User: One arginine on this target catches my eye. It sits on a strand, at the edge of a surface made mostly of helices with many oily side chains. The target is an Arm DNA-binding domain-containing protein from Flavobacteriales, and the binder is a 70-residue minibinder. What meets that arginine at the start?
Target: MLESSFGLTFFLKVPRKKSNLRYIYLRITVDGIPKETSTKRKWDITRWDQKAERAIGTKEDSKIINFFLTAIETKVNQYRNDLLYAEHSITSQKIIDFIMGRLVPKVKVLEEFLNHNNELRALVDVGEYAIGTHECKFR
Starting binder: HDDDDDDDAAVDAAMAVAIALQNGEKLTQRQRNNVEKSRPIARFLSLYEKAKGNPRLQQRLIQMLIDFLF

Predicted complex (target, then binder):
């Protein structure tokens, strides 16, 4: 039985036109089978540390992109653990498909969540009400 | 691109707020200006400030913001 292997790499993809500003890509390799996807974010290669697989520096933009990349890595590891726990097969395609669905911008979802939680906002205004009561969440 | 570029700017503003609040840091003037450009983030901060005095609710709000960013 062959041992399972797993690799996760962030890198800046070489653009067709010469440019320091490059798309950040995620590569997932499982059992020697690589799959890649764009994170849809660009970064300056002169401010990138490929050994660390992270942006260089402590400026706000570096902090934001590194927070974003770390969040992706965490989600991948969580999903991978979920598959292991459920005794499902782990493939690079499954992990890439999972991440592709989560790279959709979530700000519109946040607005809908906050609009839906106007009732929770009213509860905050009246007093300290515990979020997470046993009330049915299906509406 | 459709609305992706506008969404990225709003997502970046939200990430900056999340990082600052997790670290107990004050928002910079630039961060405040970016927040005013994004209605959902401004609404989130309003809720966060109204929850002053309820640290458990404030921490839950920060976690909700982070969970919705990605």
């Amino acid at each position: 039985m062959l041992e399972s292997s797993f690799g996760l790499t962030f890198f800046l993809k070489v653009p067709r036109k010469k440019s320091n500003l490059r798309y950040i890509y995620l590569r997932i390799t499982v059992d020697g089978i690589p799959k890649e996807t764009s994170t849809k974010r660009k970064w300056d290669i002169t401010r990138w540390d490929q050994k660390a697989e992270r942006a260089i520096g402590t400026k706000e933009d570096s902090k934001i992109i590194n927070f974003f990349l770390t969040a992706i890595e965490t989600k991948v590891n969580q999903y991978r653990n979920d598959l292991l726990y459920a005794e499902h097969s782990i493939t690079s395609q499954k992990i890439i498909d999972f991440i592709m669905g989560r790279l959709v911008p979530k700000v519109k979802v946040l607005e809908e969540f906050l609009n839906h939680n106007n009732e929770l906002r009213a509860l905050v205004d009246v007093g300290e009400y515990a979020i997470g009561t046993h009330e049915c969440k299906f509406r | 691109h459709d609305d992706d570029d506008d969404d990225d700017a709003a997502v970046d503003a939200a990430m900056a707020v999340a990082i600052a609040l997790q670290n107990g840091e004050k928002l910079t003037q630039r961060q405040r200006n970016n927040v005013e450009k994004s209605r959902p983030i401004a609404r989130f901060l309003s809720l966060y400030e109204k929850a002053k005095g309820n640290p458990r609710l404030q921490q839950r709000l920060i976690q909700m913001l982070i969970d919705f960013l990605f």

Reply: The binder's Asp12, on helix 1, forms a salt bridge with it; it is the target's Arg41. Further along helix 1, Met15, Ala16 and Ile19 cover the target's Ile64 and Phe67. Helix 4 reaches the target's Leu110 and Phe113, and the binder's last residue, Phe70, lies by the target's Phe68 and Ala71. Everything here, from the structures to the verdicts on binding, comes from a structure prediction model; no assay has measured any of it.

User: Start with that last residue. Phe70 touches the target's Phe68, Ala71 and Lys75, and its backbone hydrogen-bonds to Lys75. Does F70Q weaken binding?

Reply: Yes, by a wide margin in the prediction, so the starting design stays the best so far. The model finds no clear placement for Gln70. A likely reason is polarity: glutamine is a poor replacement for an aromatic ring beside Phe68 and Ala71.

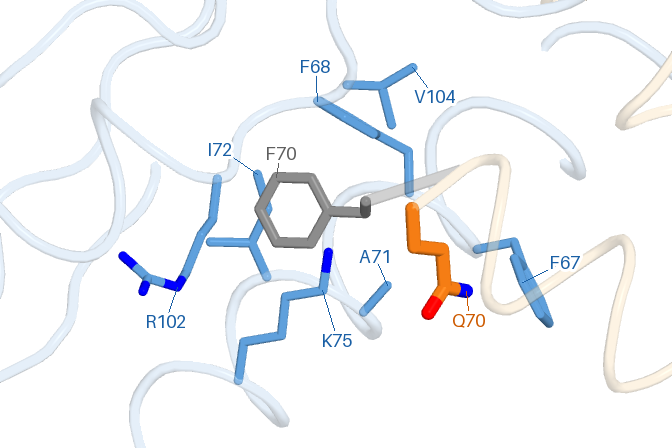
F70Q, with the old side chain in gray, the new one in orange and the target's residues, including Phe68, Ala71 and Lys75, in blue. Each close-up shows one of several predicted models, with close polar atoms joined by dashes; the text follows the consensus of the predictions, so the two can differ.

User: Gln31, on helix 2, hydrogen-bonds to the target's Glu60 and rests against it. I'm thinking about Q31M for the binder. Worth it?

Reply: Probably not; binding is predicted to fall, and Gln31 stays. Methionine is similar in length but can't replace the hydrogen bond to a charged glutamate, which may be the cost. The model gives Met31 no dependable position.

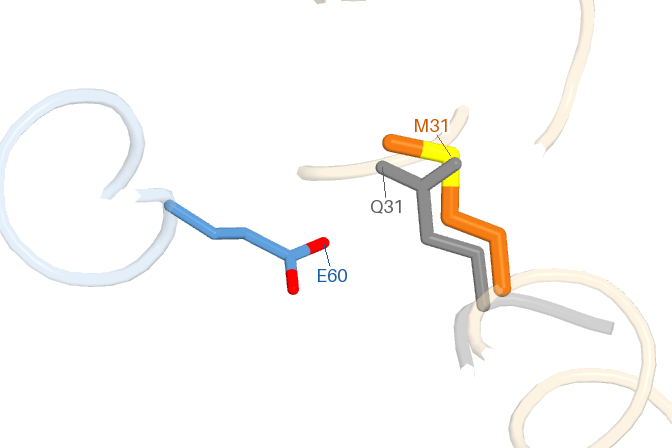
Q31M beside the target's Glu60.

User: Back to Asp12, which pairs with the target's Arg41 and also touches Ile64. Explain how D12E changes binding.

Reply: It erodes predicted binding, and badly. The best design so far keeps Asp12. Glutamate carries the same charge, so charge alone isn't enough here; its extra length may not fit. With Glu12 left unresolved by the model, that remains an inference.

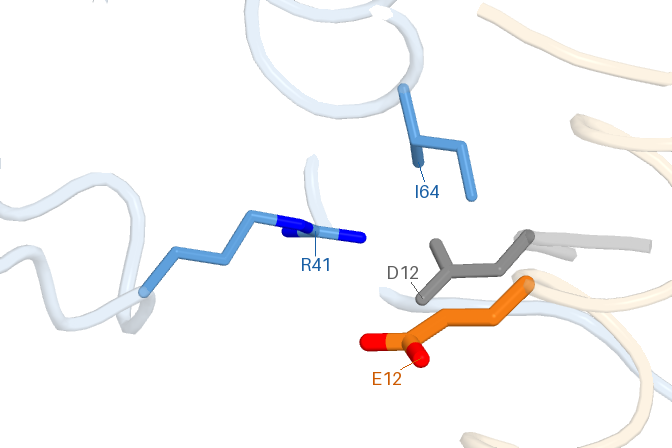
D12E with the target's Arg41 and Ile64.

User: What happens to binding when the binder carries F70L, which keeps the last residue oily but removes the ring?

Reply: Binding probably deteriorates, so Phe70 remains. Leucine is smaller and not aromatic, and it may fill the space by Phe68 and Ala71 less well. Glutamine did badly here too, which fits a site that favors a large aromatic side chain. Leu70's own contacts can't be read with confidence.

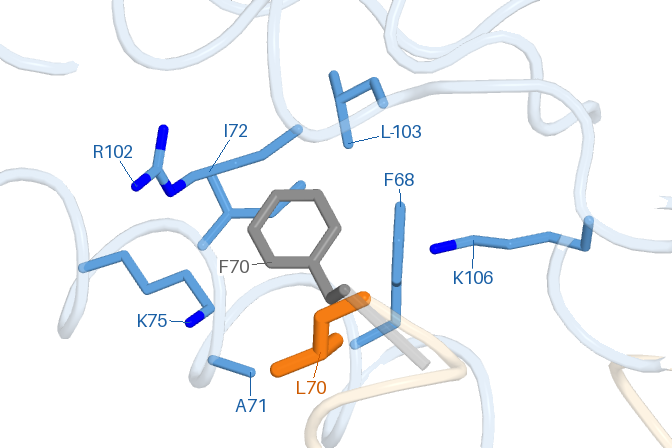
F70L near the target's Phe68, Ala71 and Lys75.

User: Ala16 sits mid-helix 1, against the target's Ile64. Which direction does the affinity move with A16N?

Reply: Sharply downward, according to the prediction, and Ala16 is kept. Asparagine is both larger and more polar than alanine, a doubtful match for an isoleucine. The model can't place the new side chain reliably.

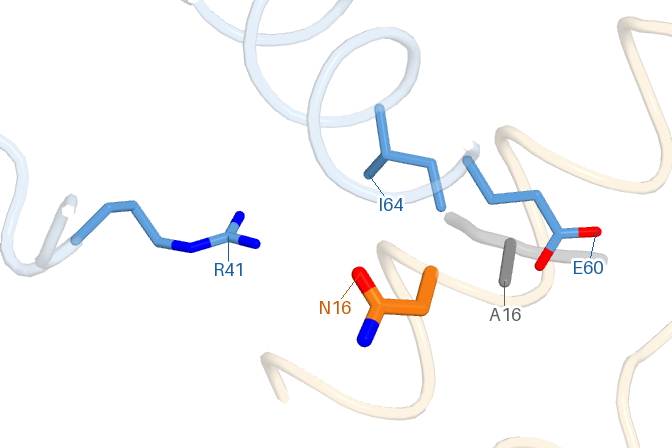
A16N with the target's Ile64, Glu60 and Arg41.

User: The next design has two mutations on helix 1: V11A and M15D. Val11 touches the target's Pro105 and Val107; Met15 covers Ile64, Phe67 and Phe68. What's the binding verdict?

Reply: Unfavorable: much weaker binding is predicted, and neither mutation is carried forward. An acid facing Ile64 and two phenylalanines looks like the greater liability, but the pair was tried together, so the loss can't be assigned. Neither new side chain gets a trustworthy position.

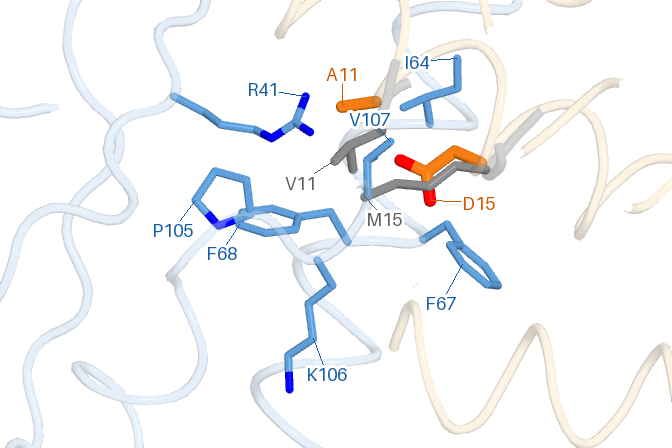
V11A and M15D, with target residues including Pro105, Val107, Ile64, Phe67 and Phe68.

User: Now Met15 alone, swapped for another oily residue. Does M15I weaken binding?

Reply: No, the prediction has it strengthening, and Ile15 joins the best design so far. It touches the same three residues as Met15 did: Ile64, Phe67 and Phe68. An oily side chain clearly suits them, but the contacts don't show why isoleucine does better. Nearby, Ile19 even loses its contact with Ile64.

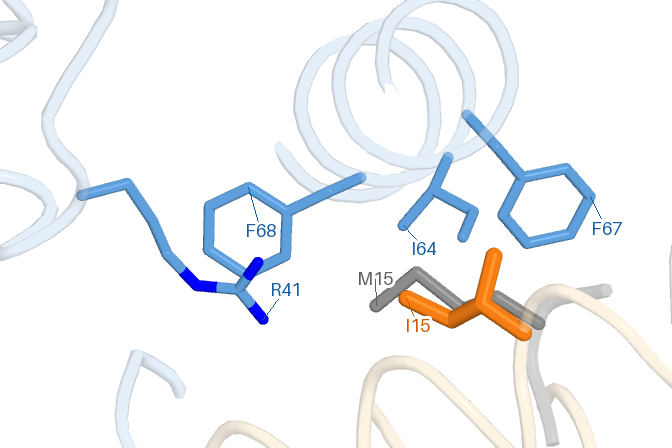
M15I against the target's Ile64, Phe67 and Phe68.

User: With Ile15 in place, I'm thinking about D8I together with I41L. Asp8, on helix 1, only grazes the target's Arg41, and Ile41, on helix 3, only grazes Val107. Worth it?

Reply: Probably, yes. A gain in binding is predicted, and both mutations are carried forward. Ile8 now lies against Lys40, Arg41 and Val104, while Leu41 makes only slight contact with Leu110. Next door, Asp7 gains a salt bridge with Lys106. The larger oily contact at position 8 may help, though the two mutations aren't separated here.

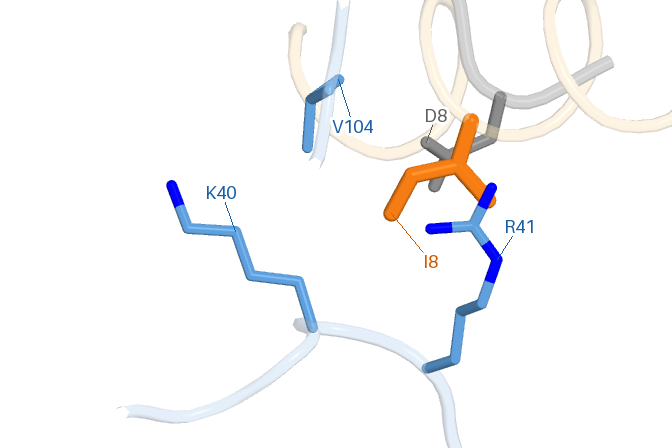
D8I with the target's Lys40, Arg41 and Val104.

User: Next, R43N on helix 3 with L69I near the end of helix 4. Arg43 lies along the target's Glu111, and Leu69 brushes Arg102, Pro105 and Val107. Explain how they change binding.

Reply: They erode it, in the prediction, and both are dropped. Asn43 only skims Leu114 and Asn117, and Ile69 only skims Val109. The whole binder also shifts: Asp7 loses its salt bridge with Lys106, and Ile8 loses Val104. Those losses may matter more than either new side chain, and the pair can't be untangled.

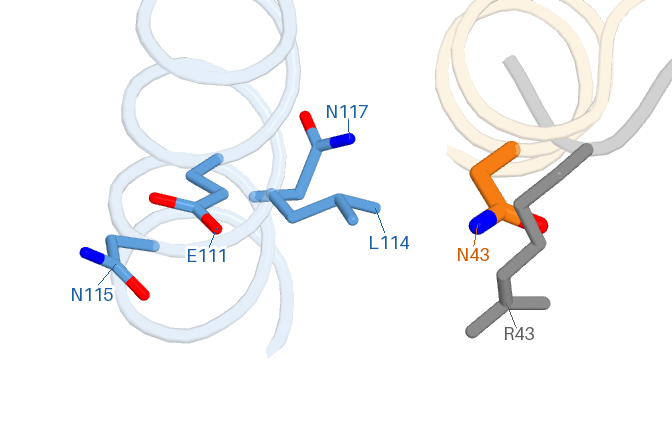
R43N with the target's Glu111, Leu114, Asn115 and Asn117.

User: What happens to binding when the binder carries F44N and L65D? Phe44, on helix 3, lightly touches the target's Leu110 and Leu114; Leu65, on helix 4, sits against Leu110.

Reply: Binding probably deteriorates, and heavily, so the best design so far is unchanged. Both new residues do find partners: Asn44 hydrogen-bonds to Asn117 and Asp65 to His116, and both touch Phe113. But the binder shifts, and Asp7's salt bridge with Lys106 is lost again. Putting two polar groups in an oily area is a plausible cause, shared between them.

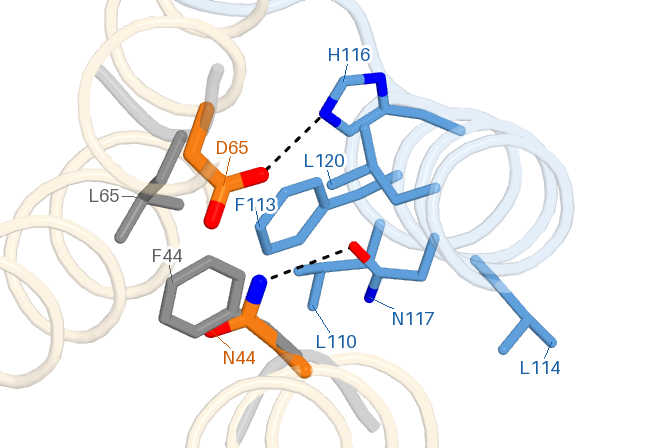
F44N and L65D, with target residues including Leu110, Phe113, His116 and Asn117.

User: Val11 again, this time by itself. In the current best it rests on the target's Pro105. Which direction does the affinity move with V11S?

Reply: Nowhere, as predicted; it stays put, and Val11 is kept. Ser11 still touches Pro105 and adds a hydrogen bond to Arg41, while the backbone of Phe70 loses one to Arg102. The gain and the loss may offset each other.

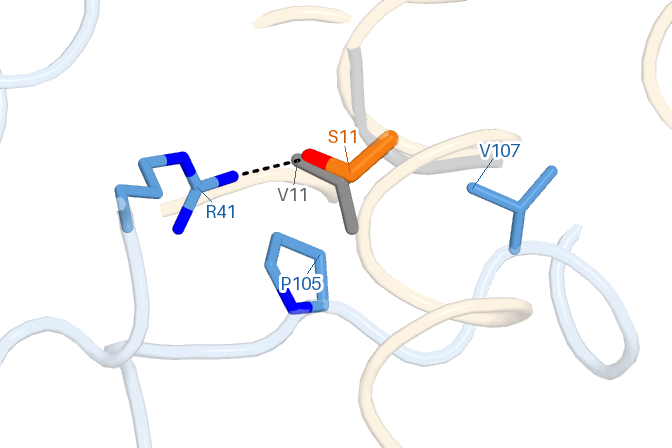
V11S with the target's Arg41, Pro105 and Val107.

User: What's the binding verdict on I8A, which trims the isoleucine lying on the target's Lys40, Arg41 and Val104?

Reply: Unfavorable: far weaker binding is predicted, and Ile8 stays. Alanine is probably too small to reach, since it keeps no lasting contact with the target. Asp7's salt bridge with Lys106 goes as well. This suggests that Ile8 matters in the current design, though it doesn't measure D8I on its own.

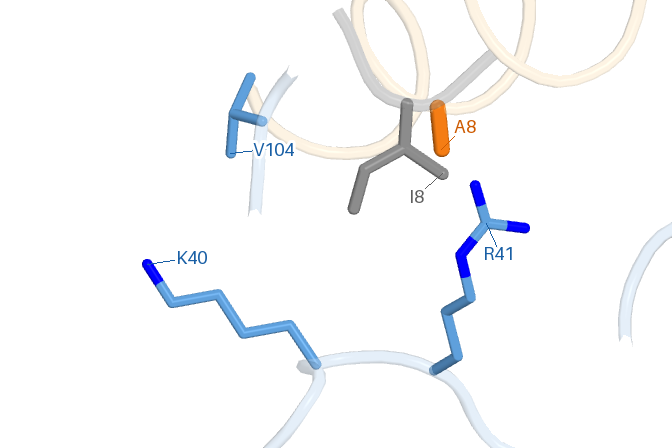
I8A with the target's Lys40, Arg41 and Val104.

User: Ala18, on helix 1, has no lasting contact with the target. Does A18I weaken binding?

Reply: No, the model predicts stronger binding, and Ile18 is carried forward. The larger oily side chain now reaches the target's Phe67, a sensible match. That seems to outweigh two lost contacts, Pro40 with Val107 and Phe70 with Lys75.

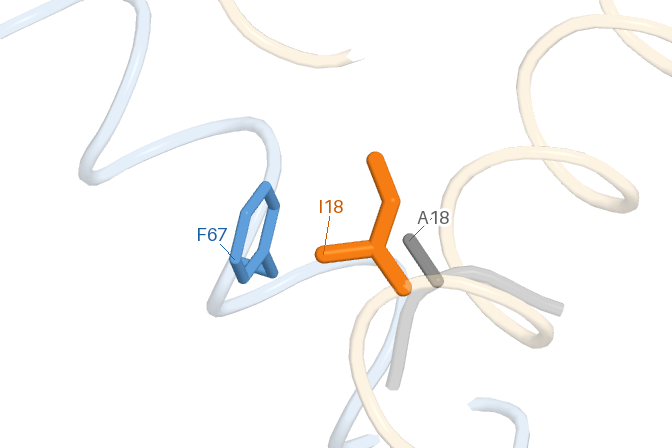
A18I with the target's Phe67.

User: I'm thinking about R30Y with R60K. Arg30, on helix 2, has a salt bridge with the target's Glu60; Arg60, on helix 4, has one with Glu119 and also touches Leu123. Worth it?

Reply: Not for binding; no real change is expected, and both arginines are kept. Tyr30 just grazes Glu60, and Lys60 holds no steady contact, so both salt bridges disappear at little predicted cost. Perhaps neither contributes much, or two effects cancel; the paired test can't say.

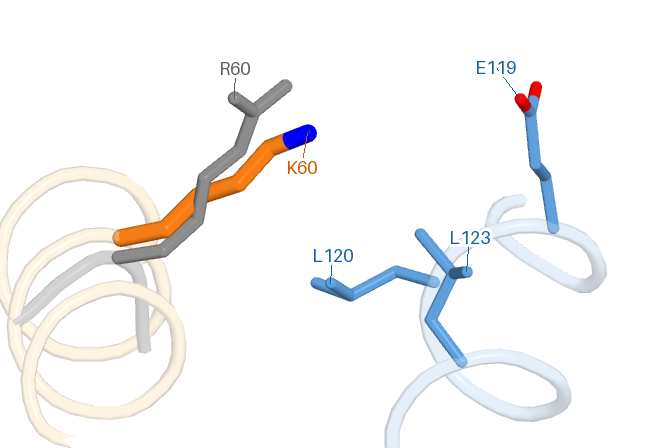
R60K with the target's Glu119, Leu120 and Leu123.

User: Pro40, on helix 3, touches the target's Lys108, Leu110 and Glu111. Explain how P40A changes binding.

Reply: It leaves predicted binding as is, so Pro40 stays. The smaller Ala40 keeps only Leu110. The contacts it gives up are apparently worth little here.

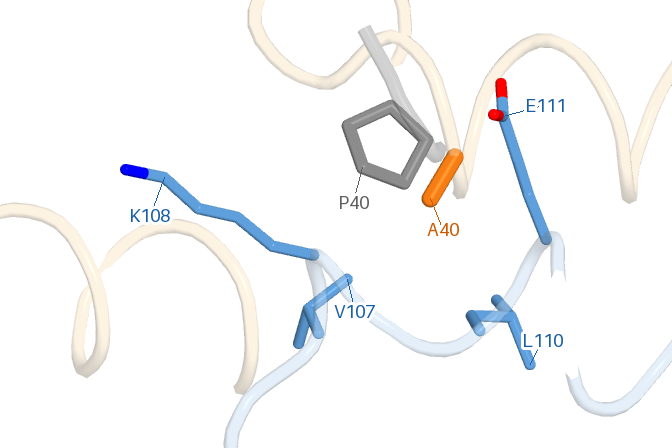
P40A with the target's Val107, Lys108, Leu110 and Glu111.

User: What happens to binding when the binder carries F68L? Phe68, on helix 4, lies against the target's Val109, Leu110 and Phe113.

Reply: Binding probably stays level, and Phe68 is kept. Leu68 loses Val109 but still covers Leu110 and Phe113. An oily side chain without a ring seems to be enough here.

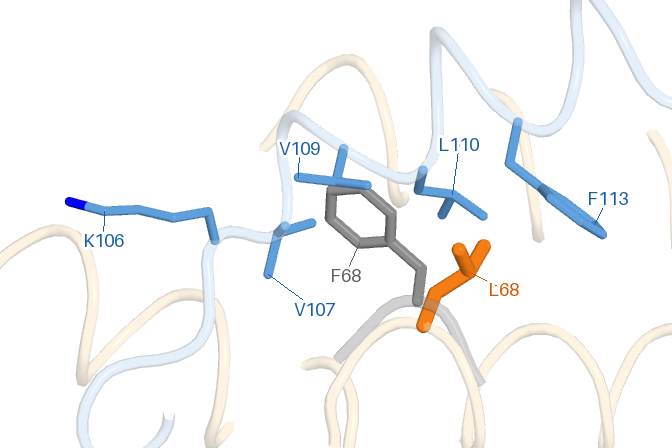
F68L with target residues including Val109, Leu110 and Phe113.

User: Ala16 once more, now as a lysine that might reach the target's Glu60. Which direction does the affinity move with A16K?

Reply: Downward, in the prediction, so Ala16 stays. Lys16 does form a salt bridge with Glu60 and still touches Ile64. But Gln31 loses its hydrogen bond to that same Glu60, and Leu57 loses Leu123. The new charge pair apparently doesn't repay what a bulkier residue disturbs.

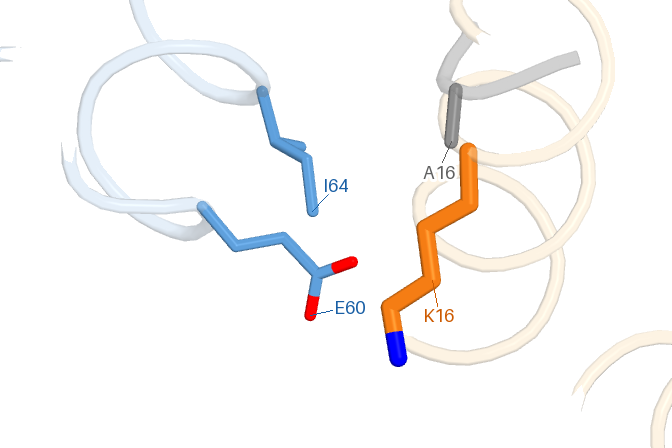
A16K with the target's Glu60 and Ile64.

User: That was the last one. Which design comes out on top?

Reply: The one carrying M15I, D8I, I41L and A18I, which is predicted to bind far better than the start. Whether it really binds is unknown.
Final binder: HDDDDDDIAAVDAAIAVIIALQNGEKLTQRQRNNVEKSRPLARFLSLYEKAKGNPRLQQRLIQMLIDFLF

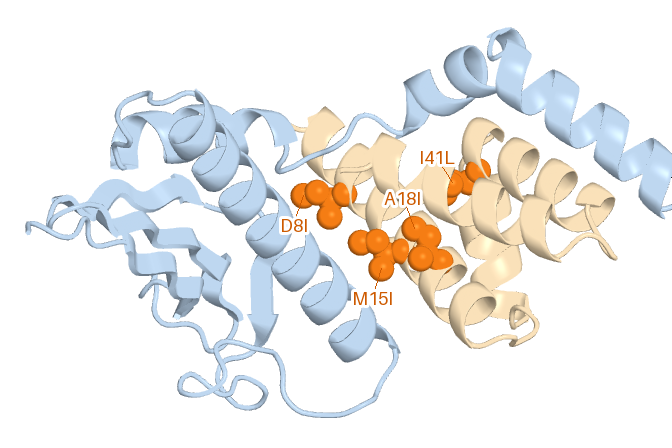
The whole final complex, with the target in pale blue, the binder in pale orange and the side chains that differ from the start as orange spheres.

User: So what does this target want from a binder?

Reply: The predictions favor a first helix that is oily where it faces the target's Ile64, Phe67 and Phe68. Isoleucine does well at binder positions 15 and 18. Position 16 should stay small: asparagine and lysine both fare worse, even though the lysine gains a salt bridge.

Beside Arg41, position 12 calls for aspartate, and the longer glutamate is no substitute. Position 8 favors an isoleucine that can lie over Lys40, Arg41 and Val104; alanine falls far short. Gln31 is better than methionine opposite Glu60.

At the chain's end, position 70 wants phenylalanine, with leucine worse and glutamine far worse. Position 68 is more forgiving, accepting leucine as well as phenylalanine. Val11 and Pro40 also tolerate the single changes tried, to serine and alanine.

Avoid placing polar residues against the oily patches. The aspartate at 15 and the asparagine and aspartate at 44 and 65 all appear in designs predicted to be much weaker, though each came with a partner, so the blame is shared. Don't count on a new polar contact to pay for a disturbed fit, either. The salt bridges of Arg30 and Arg60 look dispensable, but they were only tested together.